Researcher: The target is an RNA polymerase sigma subunit from Planctomycetota, possibly just one domain.

Target: MPAPDELERLRERLMVLGAQQGNREAFSWLIDLYDRRLLYFVRRILGENDAALDVVQSVWLHVHRKLGKLKSPDAFRVWLYRIAHDQAVTELRRKSTRAAFADDADTSQVEDDANVDSSAFDNAELVHVALRDLSVDHRRVLTLRFLEDMSIEEIAEVIGQGSGTVKSRLHYAKLALRRRIEELTDE

Starting minibinder: MSLLELFKEALKQLQQLLEDAKNGGGDDDDDRYEYYDDFFLFLKMFFLGDDDDDDDDDDEELKELKKEFKRNQKYLEEVLREIYRRRRR

Structure prediction before any mutation:
Amino acid sequence: MPAPDELERLRERLMVLGAQQGNREAFSWLIDLYDRRLLYFVRRILGENDAALDVVQSVWLHVHRKLGKLKSPDAFRVWLYRIAHDQAVTELRRKSTRAAFADDADTSQVEDDANVDSSAFDNAELVHVALRDLSVDHRRVLTLRFLEDMSIEEIAEVIGQGSGTVKSRLHYAKLALRRRIEELTDE
Amino acid sequence: MSLLELFKEALKQLQQLLEDAKNGGGDDDDDRYEYYDDFFLFLKMFFLGDDDDDDDDDDEELKELKKEFKRNQKYLEEVLREIYRRRRR
């Protein structure tokens, strides 16, 4: 009897196969499984950019058109994230060009106040602030490694960098996050 | 607060989130679900990121916490996904 993790992988594989043949419910199941994770990942690239929802929607439109050409269902997750990464980077570059033309002077940044009084969320907000303070390069490799459980090689495929670069970047991203958390906790 | 103390509190907070979800969702918190993903990322980094063999075995409490997290990791992921699905409806 397969372990629960293997049952979930088998189910995902079946849904990818079904979606490749036009089964709408299989495609909807994949959206339900990945949509939140994609939105999170795209936000780690775009930062405080309102375009993240539009990018994720564009990702799903692209997936819908191209899924039938994916040769192995087992490659779906890496393939999906590569599409999301490429579209998010394109949007990030597009925003940089617009910022160079239009002076971005009207951003009211009402930060989360120092009045985080909920014990249930004090630590989660601390981690959120620490992650926000990291570079885009650090945030994206941490997300892929630890929320998506991708290997160094899979991350390299997603972001288009060499495995040695990914390994080094992941090492320093972990150190940067730990250091920032320690600074924020004051011990 | 040390990193170990932060980790212990984080695990208690995830356990509380799980209990709240089982009881039919006590909180209608709108934007805080992203904070739980950040938190889960940190927890997984803490557990998986210790793969450098400079890990010393001088903290048995940490070893037990790592085992407890691994036992519950998949279930916690399902809870977070279910909370997200309910909020999208």
């Amino acid at each position: 009897m397969p372990a629960p993790d293997e049952l979930e992988r088998l189910r995902e594989r079946l849904m990818v196969l079904g979606a490749q043949q036009g089964n709408r419910e299989a495609f909807s199941w994949l959206i339900d499984l990945y949509d939140r994770r994609l939105l999170y990942f795209v936000r780690r690239i775009l930062g405080e950019n309102d375009a993240a929802l539009d990018v994720v929607q564009s990702v799903w439109l692209h997936v819908h058109r191209k899924l039938g050409k994916l040769k192995s269902p087992d490659a779906f997750r890496v393939w999906l994230y590569r599409i999301a990464h490429d579209q998010a980077v394109t949007e990030l570059r597009r925003k940089s060009t617009r910022a160079a033309f239009a002076d971005d002077a009207d951003t009211s940044q009402v930060e989360d106040d120092a009045n985080v009084d909920s014990s249930a969320f004090d630590n989660a907000e601390l981690v959120h602030v620490a992650l926000r303070d990291l570079s885009v390069d650090h945030r994206r490799v941490l997300t892929l490694r630890f929320l998506e459980d991708m290997s160094i090689e899979e991350i390299a495929e997603v972001i288009g960098q060499g495995s040695g670069t990914v390994k080094s970047r992941l090492h320093y991203a972990k150190l940067a996050l730990r250091r920032r958390i320690e600074e924020l906790t004051d011990e | 607060m040390s990193l170990l103390e932060l980790f212990k509190e984080a695990l208690k907070q995830l356990q509380q989130l799980l209990e709240d979800a089982k009881n039919g969702g006590g909180d209608d918190d709108d934007d805080r679900y992203e904070y739980y993903d950040d938190f889960f990322l940190f927890l997984k980094m803490f557990f998986l990121g210790d793969d450098d063999d400079d890990d010393d075995d001088d903290d048995e409490e940490l070893k037990e916490l790592k085992k407890e997290f691994k036992r519950n990791q998949k279930y916690l992921e399902e809870v977070l996904r279910e909370i997200y699905r309910r909020r999208r409806r």

How does it sit?

Modeller: All structures and outcomes here are predictions, not measurements. The binder's second helix lays L41 and F42 against target L142, L147, V127 and I181, with its acidic residues near target R36 and R44. The outer helices touch either side.

Researcher: The first step combines L6->F, K8->R, D37->Y and M45->A. L6 touches target N123 and I181, K8 nothing steadily, D37 target R36 and Y40, and M45 target F146, K174 and L177. Stronger binder, weaker, or no change?

Modeller: Predicted stronger, so it becomes the current lead. The pose shifts, and F6 adds target L126, V127 and T185, plausibly filling that hydrophobic patch better. Y37 keeps only target Y40, and A45 only target F146. No substitution can take sole credit.

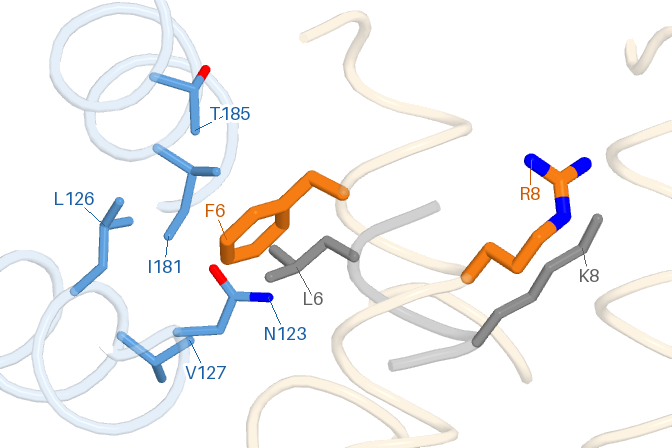
L6->F and K8->R with target N123, L126, V127, I181 and T185, showing old side chains gray, new ones orange and target residues blue. Throughout, dashed lines are the polar contacts of just the one model drawn; the text follows the consensus of the predictions, so the two can differ.

Researcher: Y84->V replaces a ring resting on target R36. Keep, cut, or indifferent?

Modeller: Keep; predicted binding improves. Valine still touches that arginine, which gains a salt bridge from binder D30. The smaller side chain may let it settle differently.

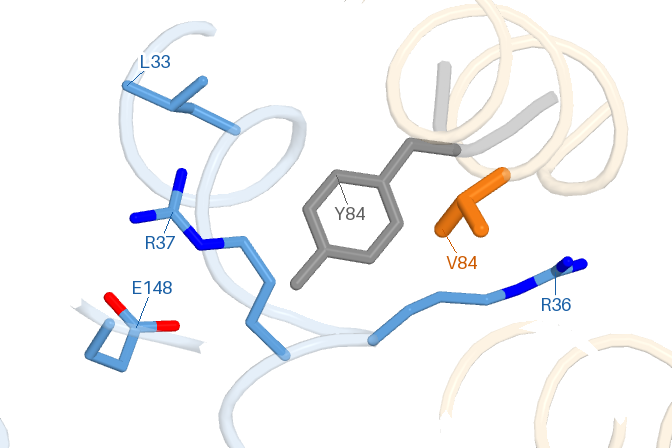
Y84->V with target R36 and R37.

Researcher: Next are L17->M, Y33->I and G49->D. L17 has no steady partner, Y33 touches target R36 and hydrogen-bonds to its backbone, and G49 grazes target K174. Could these cost some grip?

Modeller: No, the modelled grip tightens, and all carry forward. M17 reaches target A124, while D49 forms a salt bridge with target K174. Together these may outweigh the contacts lost at position 33.

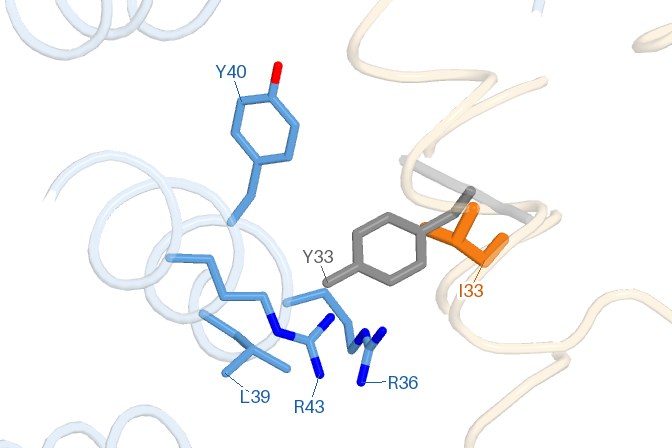
Y33->I with target R36, Y40 and R43.

Researcher: Consider L3->F, L11->F, E34->D and F39->L. L3 touches target R178, I181 and E182; L11 nothing steadily; E34 target Y40, H128, R43 and R44; F39 target N123, A124 and V127. How does affinity compare with the current lead?

Modeller: It is predicted to outperform the lead, and replaces it. F3 and L39 keep most of the old packing. D34 bridges target R36 as well as R43 and R44, so the shorter acid may suit this arginine cluster, though it is not tested alone.

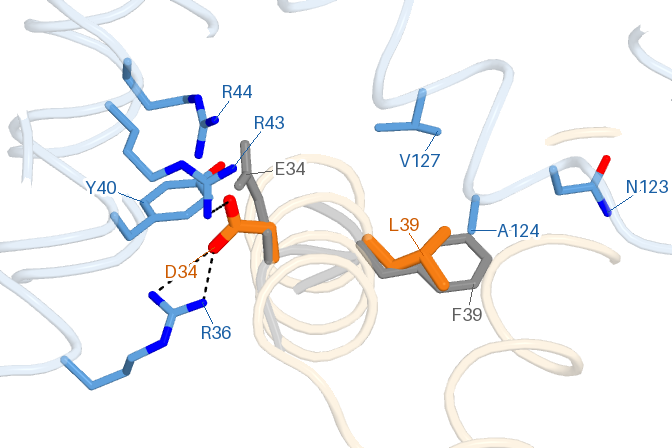
E34->D and F39->L with target R36, R43, R44, A124 and V127.

Researcher: D31 pairs with target R43. Is binding diminished by D31->M?

Modeller: No, predicted binding holds about level, so the lead stays. Methionine finds no steady partner, but binder D30 picks up that arginine, perhaps compensating.

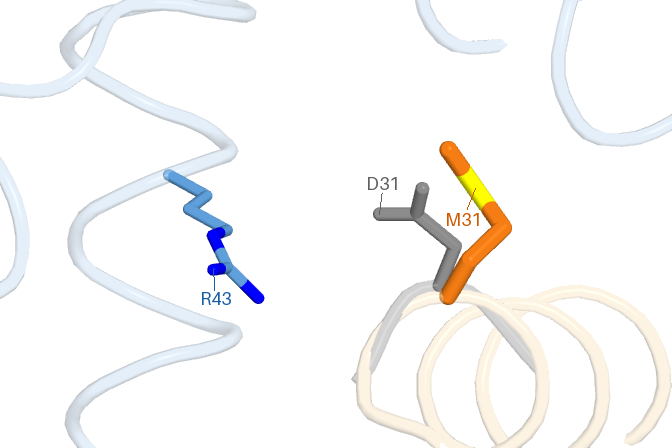
D31->M with target R43.

Researcher: Take F7->L and E9->A. F7 lacks steady target contact, and E9 brushes target N123. Stronger, weaker, or unchanged?

Modeller: Predicted stronger, giving a new lead. Neither residue gains a partner. Binder D49 now touches target F146, but the contacts do not really explain the gain.

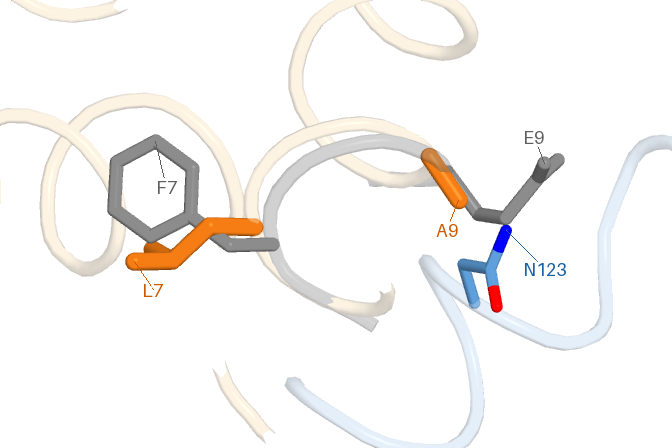
E9->A and F7->L with target N123.

Researcher: Now D38->L, F46->E and R88->N. D38 hydrogen-bonds to target Y40 and H128, F46 lies against target K174, L177 and R178, and R88 pairs with target D32 and D35. What is your call?

Modeller: Cut; predicted binding worsens sharply. L38 packs without the hydrogen bonds, E46 trades aromatic packing for a salt bridge to target R178, and N88 loses its partners. Any of these could contribute.

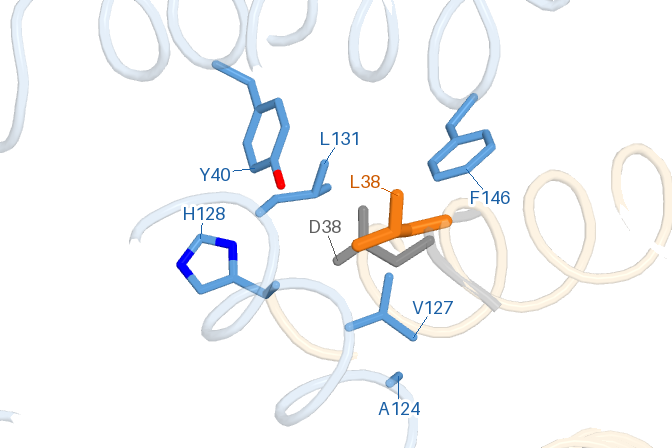
D38->L with target Y40, V127, H128 and L131, the old binder overlaid on the new pose.

Researcher: E60 makes no lasting target contact. Could E60->P loosen the grip?

Modeller: No, the modelled grip stays much as before, as does the lead. Proline also makes no contact, which probably explains the tolerance.

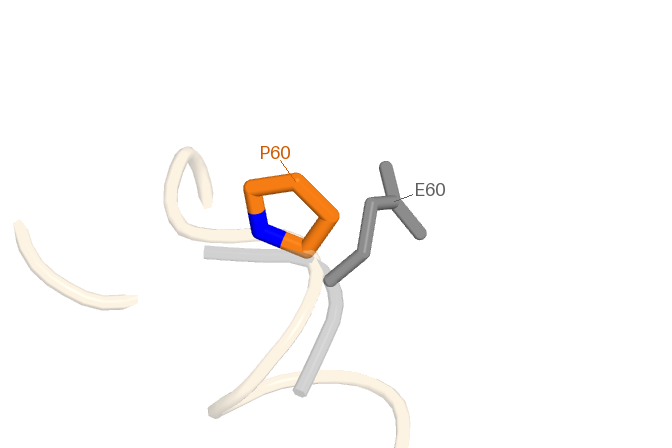
E60->P, with no target residue close enough to draw.

Researcher: How does K12->E, Q13->E, N72->Q and R87->K compare? Q13 hydrogen-bonds to target N123 and A124, R87 sits near the like-charged target R36, and the others lack steady partners.

Modeller: Its predicted affinity closely matches the lead, which stands. E13 preserves the hydrogen bonds, apparently standing in for glutamine. Relieving the repulsion at position 87 brings no evident net gain.

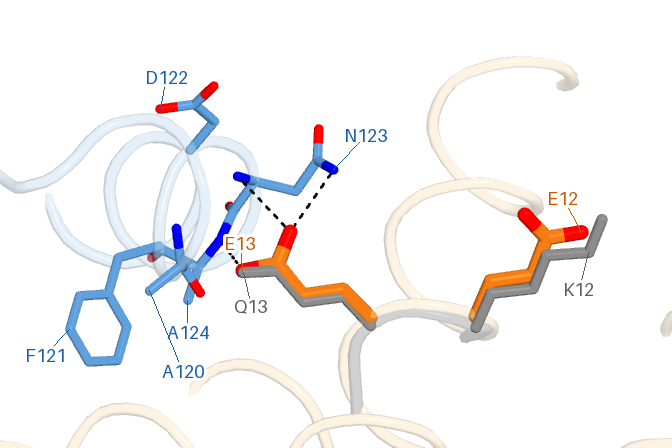
Q13->E and K12->E with target F121, N123 and A124.

Researcher: Is binding diminished by Q13->F, D38->Y, D49->E and R88->E? The old residues engage target N123 and A124, Y40 and H128, F146 and K174, and D32 and D35, respectively.

Modeller: Yes, predicted binding falls, so these are dropped. F13 loses its hydrogen bonds, Y38 keeps only the one to target H128, E49 loses its salt bridge, and E88 faces the like-charged target D32. The blame may be shared.

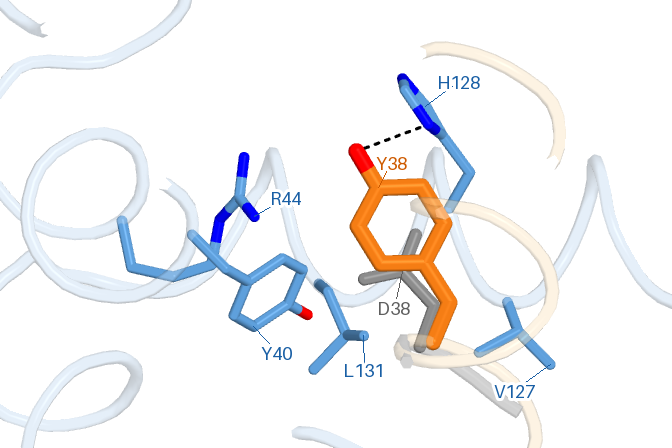
D38->Y with target Y40, R44, H128 and L131.

Researcher: Sort L4->V, D34->Y, Y37->R and K74->P: stronger, weaker, or unchanged? L4 has no steady partner, D34 bridges the target's arginine cluster, Y37 touches target R36, Y40 and L147, and K74 grazes target D5.

Modeller: Essentially no predicted change, and the lead remains. Y34 gives up the salt bridges but packs against target Y40 and R43. R37 pairs with target E148 and binder D38 with target R44, possibly offsetting the loss.

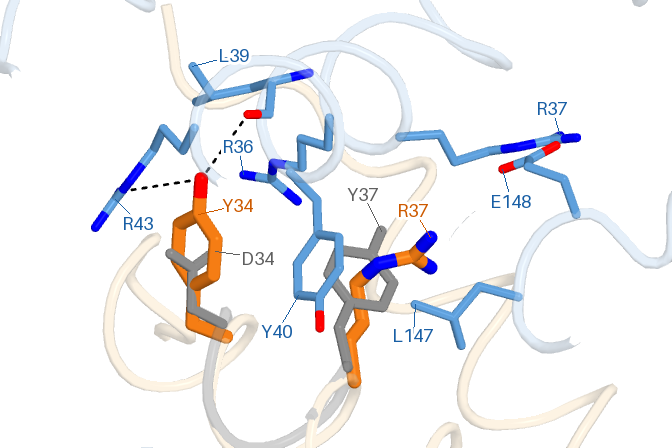
D34->Y and Y37->R with target R36, Y40, R43, L147 and E148.

Researcher: Keep, cut, or indifferent on D53->P and E77->K? D53 has no steady contact, and E77 lies near the like-charged target D149.

Modeller: Indifferent; predicted binding is flat, so neither is adopted. K77 turns repulsion into a salt bridge, but exposed ion pairs often contribute little.

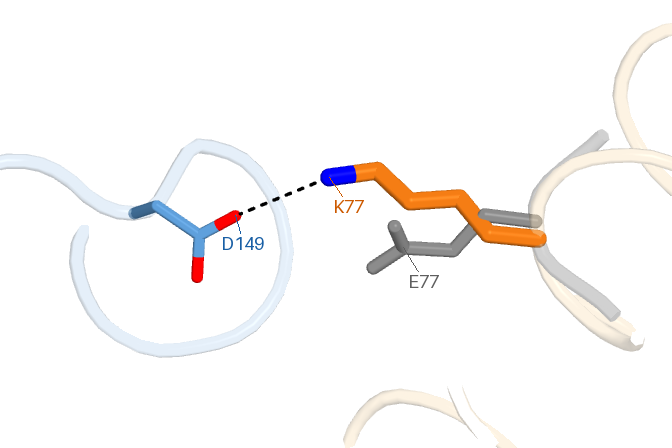
E77->K with target D149.

Researcher: Could A9->H, D31->E, Y37->L and D38->L cost grip? A9 brushes target N123, D31 pairs with target R43, Y37 touches target R36, Y40 and L147, and D38 bonds to target Y40 and H128.

Modeller: Yes, the modelled grip loosens, and the lead stays. H9 and E31 behave like their predecessors, but L37 retains only target Y40 and L38 cannot make the hydrogen bonds. Those losses are the likelier causes.

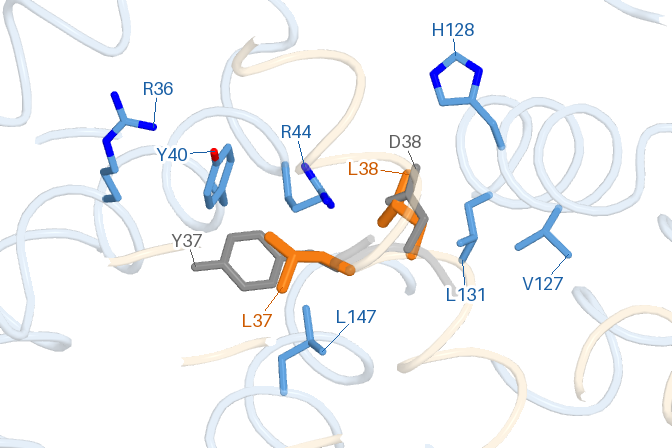
D38->L and Y37->L with target R36, Y40, H128 and L147.

Researcher: How does F3->D, I33->E, D38->V and R88->K compare? F3 covers target R178, I181 and E182, I33 touches target R36, D38 bonds to target Y40 and H128, and R88 bridges target D32 and D35.

Modeller: Its predicted affinity falls far short, so it is discarded. D3 loses the packing and faces the like-charged target E182, V38 lacks the hydrogen bonds, and K88 loses the salt bridges. E33's new bridge to target R36 apparently cannot compensate.

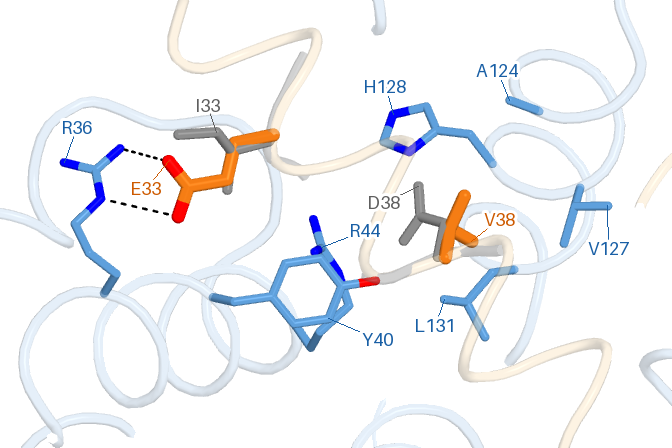
D38->V and I33->E with target R36, Y40, V127 and H128.

Researcher: Is binding diminished by D56->L and R87->Y? D56 has no steady partner, and R87 is near target R36.

Modeller: No, predicted binding is about the same, leaving the lead in place. L56 reaches target R178 while binder D49 slips off target F146, perhaps an even trade.

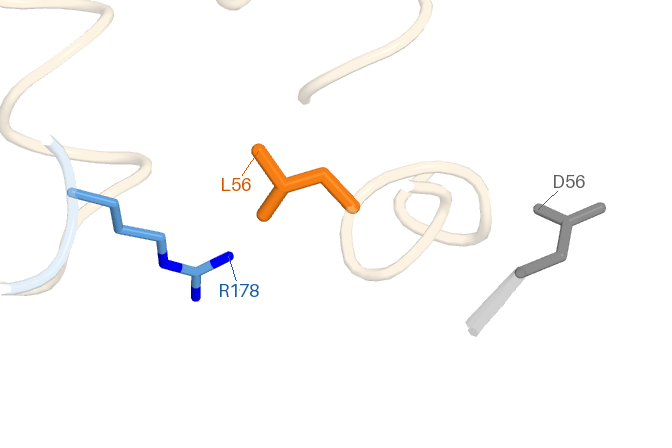
D56->L with target R178, the old binder overlaid on the new pose.

Researcher: Which design comes out best?

Modeller: The lead from step six, predicted to bind far better than the start, with a confidently modelled interface.

Final design: MSFLEFLRAAFKQLQQMLEDAKNGGGDDDDDRIDYYYDLFLFLKAFFLDDDDDDDDDDDEELKELKKEFKRNQKYLEEVLREIVRRRRR

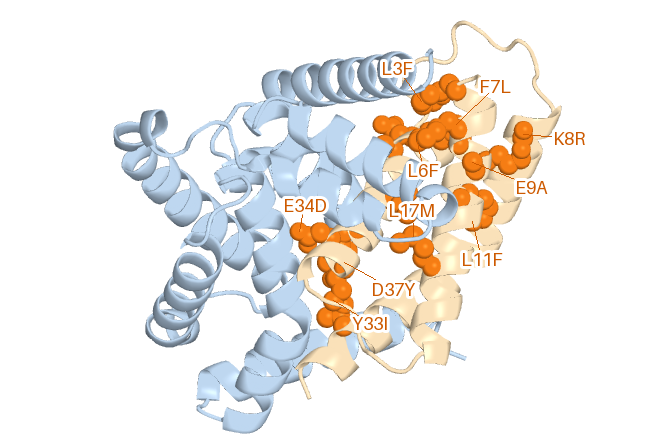
The final complex, target pale blue and binder pale orange, with side chains that differ from the start as orange spheres.

Researcher: What does this target want?

Modeller: The predictions favor hydrophobic binder residues at 3, 6, 39, 41, 42 and 46, covering the surface around target V127, L142, L147, L177 and I181. They favor acids facing the target's arginines, though D31 and D34 are replaceable, and D49 beside target K174. Position 13 suits glutamine or glutamate for hydrogen bonding, position 88 arginine for target D32 and D35, and position 84 valine over tyrosine.

Above all, they favor keeping D38, bonded to target Y40 and H128. Every variant replacing it loses predicted affinity, although each carries other substitutions. With the same caveat, they disfavor acids at 3, 46 and 88. Extra peripheral contacts offer little predicted benefit.